Client: The target is a hydrogenase expression/formation protein from the Terrabacteria group.

Target sequence: MKKIVLLGIGNLLYSDEGLGVQVVQALQREYFFPDNVEVVDGGTQGLLLLEYLEEADYFLCVDAVNGGEEPGTLIRMEREELPHYVGIKMSQHQLGFQEVLALARLRGTLPEKIVLLGLQPASFDFGMELSAPIYQALPTLKEALLEQLREWDAMPLKIE

Starting minibinder: SNDEEEEEERRFLISNYLNVLANIDYDDEKNLELIKEILEEIAKLIGKVKDKEFRERVERKIEELAEKVSNPEAKRRFEEFKKALEEQRRQ

Consultant: All the structures and effects on binding discussed here come from computation, with no experimental measurement behind them.

Client: The first step is L34I, in the binder's second helix. What happens?

Consultant: It is predicted to be tolerated, with no real change. L34 rests against the target's L47 and L103, whereas isoleucine keeps only L103, and the binder's V20 loses touch with target E99 and L103. Staying hydrophobic may be enough here. The starting design remains the current lead.

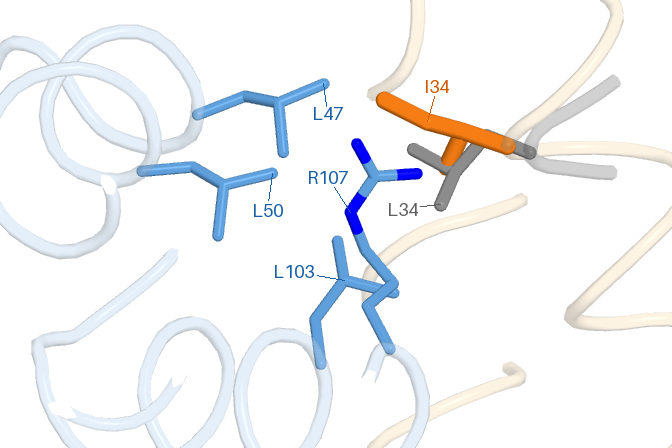
L34I beside target L47, L50, L103 and R107, with the old side chain in gray, the new one in orange and target residues in blue. In every panel, a dashed line is a polar contact in that particular model; a bond that most other predictions lack is treated as absent in the text.

Client: What about E41W, further along that helix?

Consultant: The modelled interaction gets far weaker. E41 lies against the target's L106, and with tryptophan the binder can no longer be placed reliably. The large ring may not fit, but there are no trustworthy contacts to confirm that.

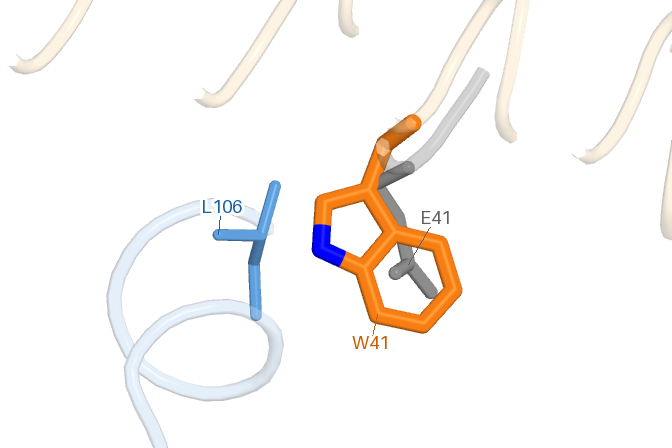
E41W with target L106.

Client: And N16E, in the first helix?

Consultant: That is predicted to be damaging. N16 touches the target's E99. Glutamate also reaches Q98 and hydrogen-bonds to the E99 backbone, but it brings two negative charges close together, and the binder's N23 loses target L95. Repulsion probably outweighs the added contacts.

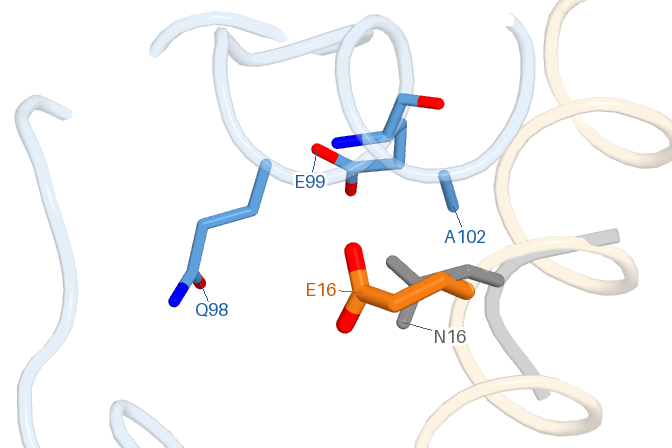
N16E near target Q98, E99 and A102.

Client: Back at binder position 34, how does L34N fare?

Consultant: It is predicted to be severely damaging, and no dependable bound arrangement emerges. Leucine meets the target's L47 and L103, which offer a polar amide no side-chain hydrogen bonds. Since isoleucine is accepted, the likely requirement is hydrophobic character, whether for the interface or for the binder's own fold.

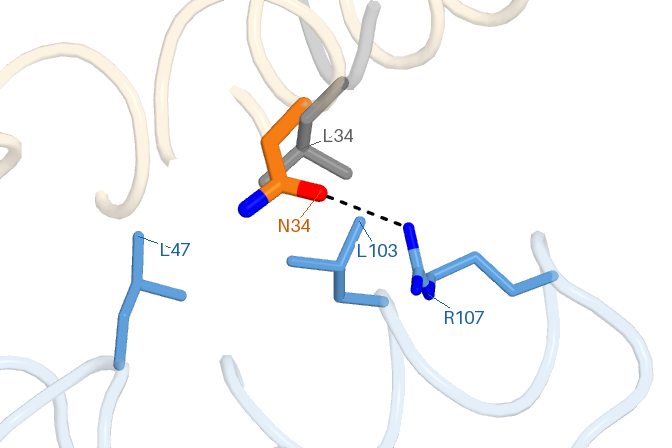
L34N with target L47, L103 and R107.

Client: What does N23V do, late in the first helix?

Consultant: The modelled interaction is about the same. Valine sits against H93 and L95 in a target loop, just as asparagine does, so the amide seems dispensable. The binder's V20 picks up L95 too, without evident benefit, and the substitution is not kept.

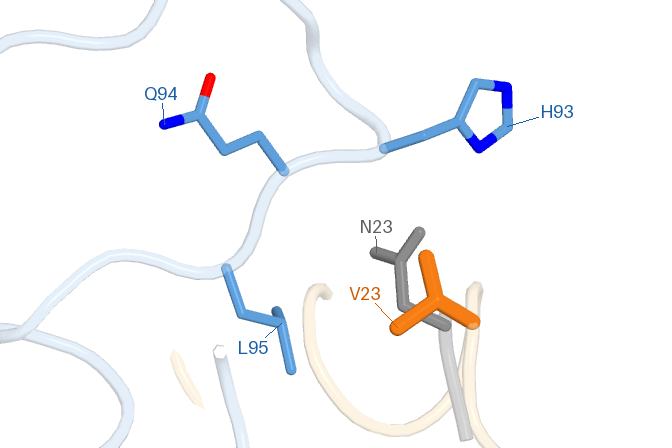
N23V beside target H93, Q94 and L95.

Client: And Y17F, in the middle of that helix?

Consultant: It is predicted to be tolerated, neither helping nor hurting. Y17 lies against the target's helical A102, L103 and L106 and hydrogen-bonds to the A102 backbone. Phenylalanine loses that bond but keeps the packing, suggesting that the ring matters more than the hydroxyl. Tyrosine stays.

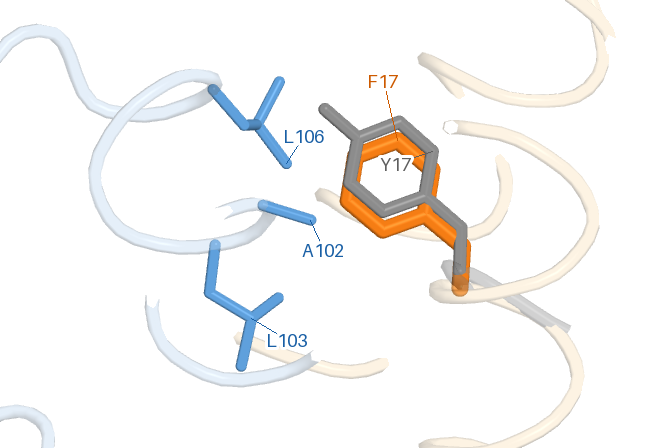
Y17F with target A102, L103 and L106.

Client: How about F12Y/E41N, one substitution in each helix?

Consultant: The modelled interaction gets weaker. In the current lead, F12 touches the target's P83 and E41 touches L106, but the variant's position on the target is too uncertain to read new contacts. Either the added hydroxyl or the shorter, uncharged residue 41 could be responsible, or both.

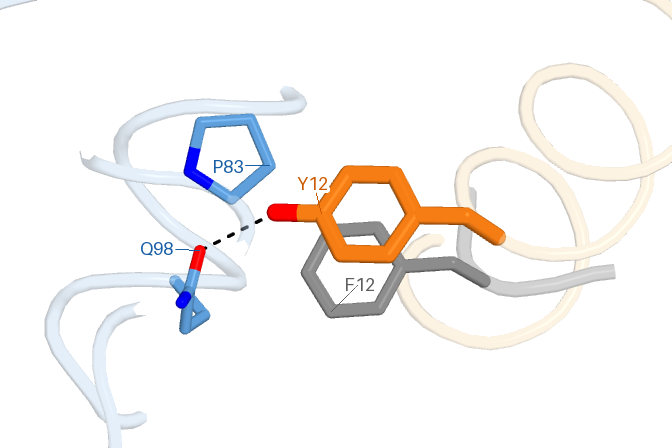
F12Y, from the F12Y/E41N pair, with target P83 and Q98.

Client: What comes of N16L?

Consultant: This is predicted to be advantageous. Where asparagine touches only the target's E99, leucine spreads across Q98, E99 and A102, and the binder's V20 gains target L95. Leucine probably covers alanine and the carbon portions of the polar side chains, without the repulsion glutamate brings. It also suits a helix well. The N16L design becomes the current lead.

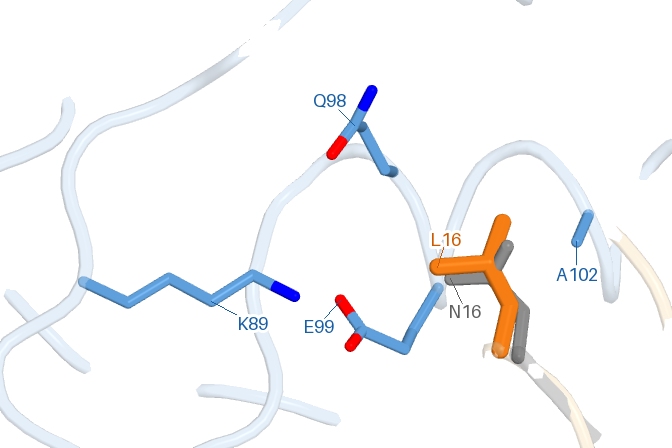
N16L among target K89, Q98, E99 and A102.

Client: On that background, what does F12L/I38V do?

Consultant: The modelled interaction gets stronger. F12 lies against the target's P83 and I38 against L103. Their smaller replacements make only faint contact, L12 with P83 and V38 with L103 and L106, while the binder's V20 loses target L95. These thinner contacts don't explain the gain, and neither substitution can be credited alone. Both join N16L in the current lead.

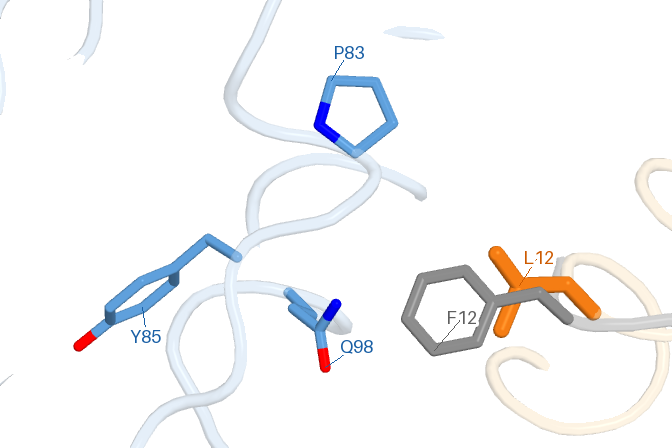
F12L, from the F12L/I38V pair, with target P83, Y85 and Q98.

Client: What about N23Y?

Consultant: The prediction is that it is tolerated, with no net gain. Tyrosine retains asparagine's contacts with the target's H93 and L95, and adds packing against Q92 and a hydrogen bond to its backbone. Taken with valine, this suggests a permissive position where extra contacts with the loop earn little. N23 stays.

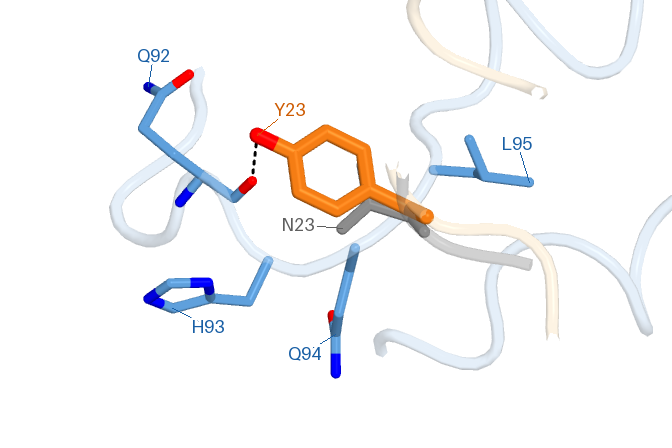
N23Y beside target Q92, H93, Q94 and L95.

Client: And L13Y, in the first helix?

Consultant: It is predicted to be advantageous. In the current lead, L13 only grazes the target's A102 and R105. Tyrosine settles against both and extends to P83, while the binder's V20 regains target L95. A broad ring suits the flat surfaces of proline and arginine, and plausibly fills space that leucine leaves open. L13Y is carried forward.

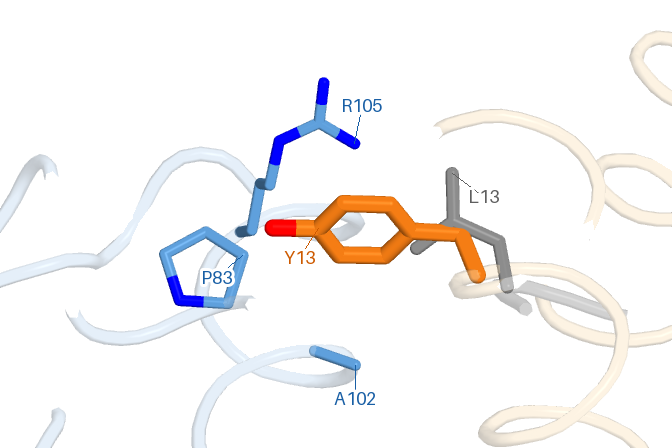
L13Y with target P83, A102 and R105.

Client: With Y13 in place, how does Y17F fare?

Consultant: Again the modelled interaction is essentially unchanged. Y17 here contacts the target's A102 and L106, with its hydrogen bond to the A102 backbone. Phenylalanine gives up the bond, keeps both neighbours and adds L103. The hydroxyl looks optional in both backgrounds, and the current lead retains Y17.

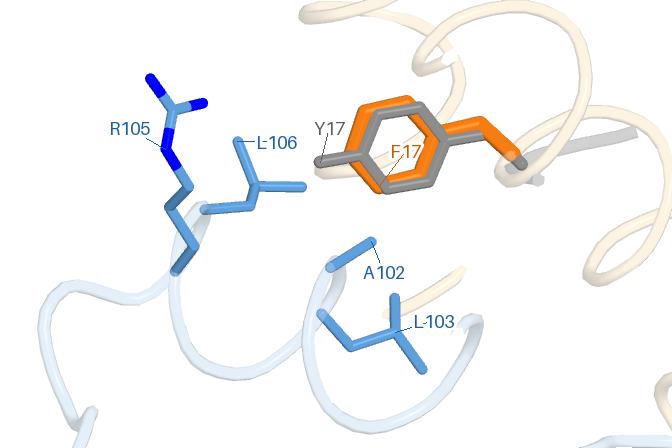
Y17F near target A102, L103, R105 and L106.

Client: What about Y17S?

Consultant: The modelled interaction gets much weaker. Serine loses tyrosine's packing and hydrogen bond at the target's A102, and merely brushes L106. Because phenylalanine manages without that bond, the missing ring is the likely cause: serine is too small to cover this hydrophobic patch.

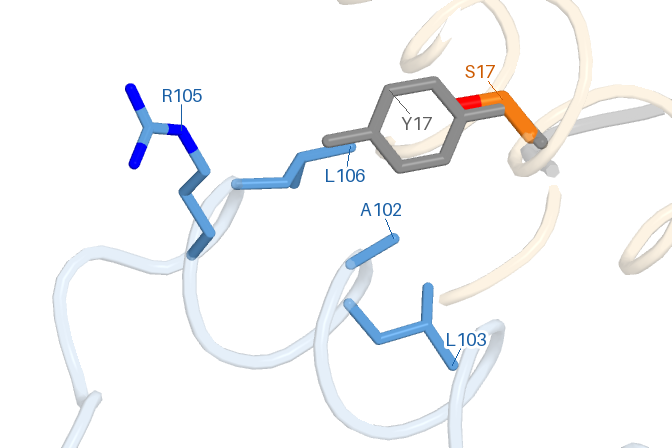
Y17S with target A102, L103, R105 and L106.

Client: And Y17K/V20A?

Consultant: The pair is predicted to be highly damaging, leaving no credible placement of the binder. In the current lead, Y17 covers the target's A102 and L106, and V20 meets L95, E99 and L103. Lysine would bring charge to a nonpolar patch and alanine would offer less packing, but their separate effects are unknown.

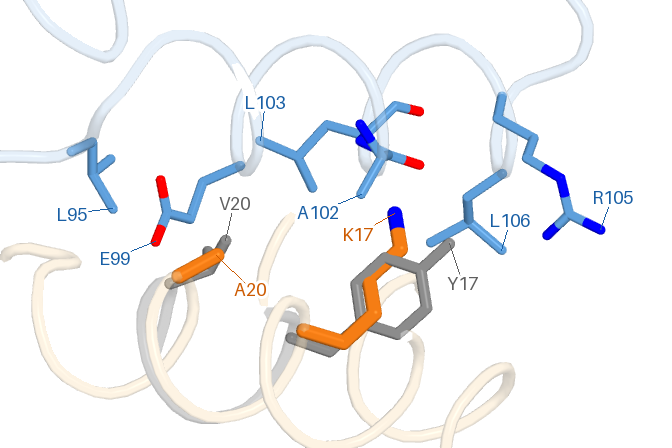
Y17K/V20A laid onto the earlier design's pose, with target L95, E99, A102, L103, R105 and L106.

Client: What does I24R do, in the loop after the binder's first helix?

Consultant: It weakens the modelled interaction. Arginine still touches the target's L47, as isoleucine does, but the binder's L34 loses L47 and its N23 loses target L95. A long, charged side chain probably suits this hydrophobic spot poorly and unsettles its neighbours. I24 stays.

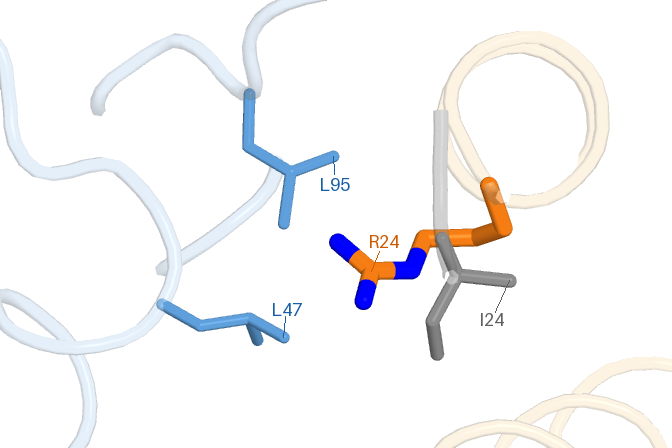
I24R with target L47 and L95.

Client: Which design is best overall?

Consultant: The one carrying F12L/L13Y/N16L/I38V. Its modelled interaction is far stronger than the starting design's, and its interface is predicted with confidence.

Final sequence: SNDEEEEEERRLYISLYLNVLANIDYDDEKNLELIKEVLEEIAKLIGKVKDKEFRERVERKIEELAEKVSNPEAKRRFEEFKKALEEQRRQ

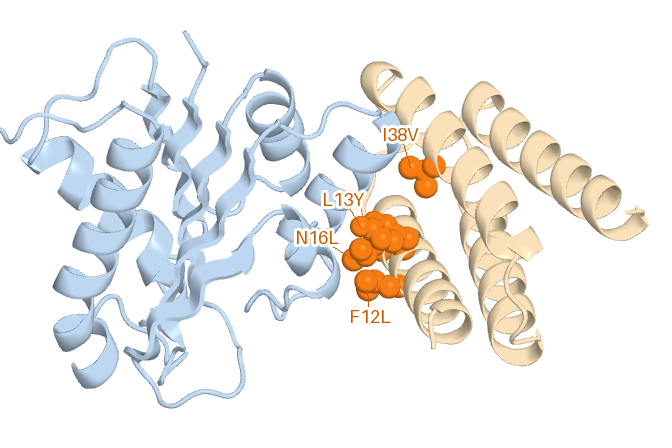
The whole final complex, with the target in pale blue, the binder in pale orange and side chains that differ from the start as orange spheres.

Client: So what does this target want from a binder?

Consultant: The predictions favor hydrophobic coverage of the target helix running from Q98 to R107, mainly by the binder's first helix. They favor an aromatic ring at binder position 17, tyrosine or phenylalanine, over target A102 and L106; tyrosine at 13 against P83, A102 and R105; and leucine at 16 across Q98, E99 and A102. Binder V20 bridges target L95, E99 and L103, though it is never varied alone. Near target L47, the preference is for aliphatic residues: isoleucine at binder 24, and leucine or isoleucine at 34.

Binder L12 and V38 are supported only as a pair, and position 23 accepts asparagine, valine or tyrosine. Binder E41 against target L106 is worth retaining, since both variants that replace it have weaker predicted interactions. The binder's N19 hydrogen-bonds to target E99 and its E37 forms a salt bridge with R107, but their importance is untested.

The predictions argue against negative charge at binder 16 beside target E99, a small polar residue at 17, asparagine at 34, arginine at 24 and tryptophan at 41. They also disfavor the pairs Y17K/V20A and F12Y/E41N. Well-placed nonpolar surface appears to count for more here than additional hydrogen bonds.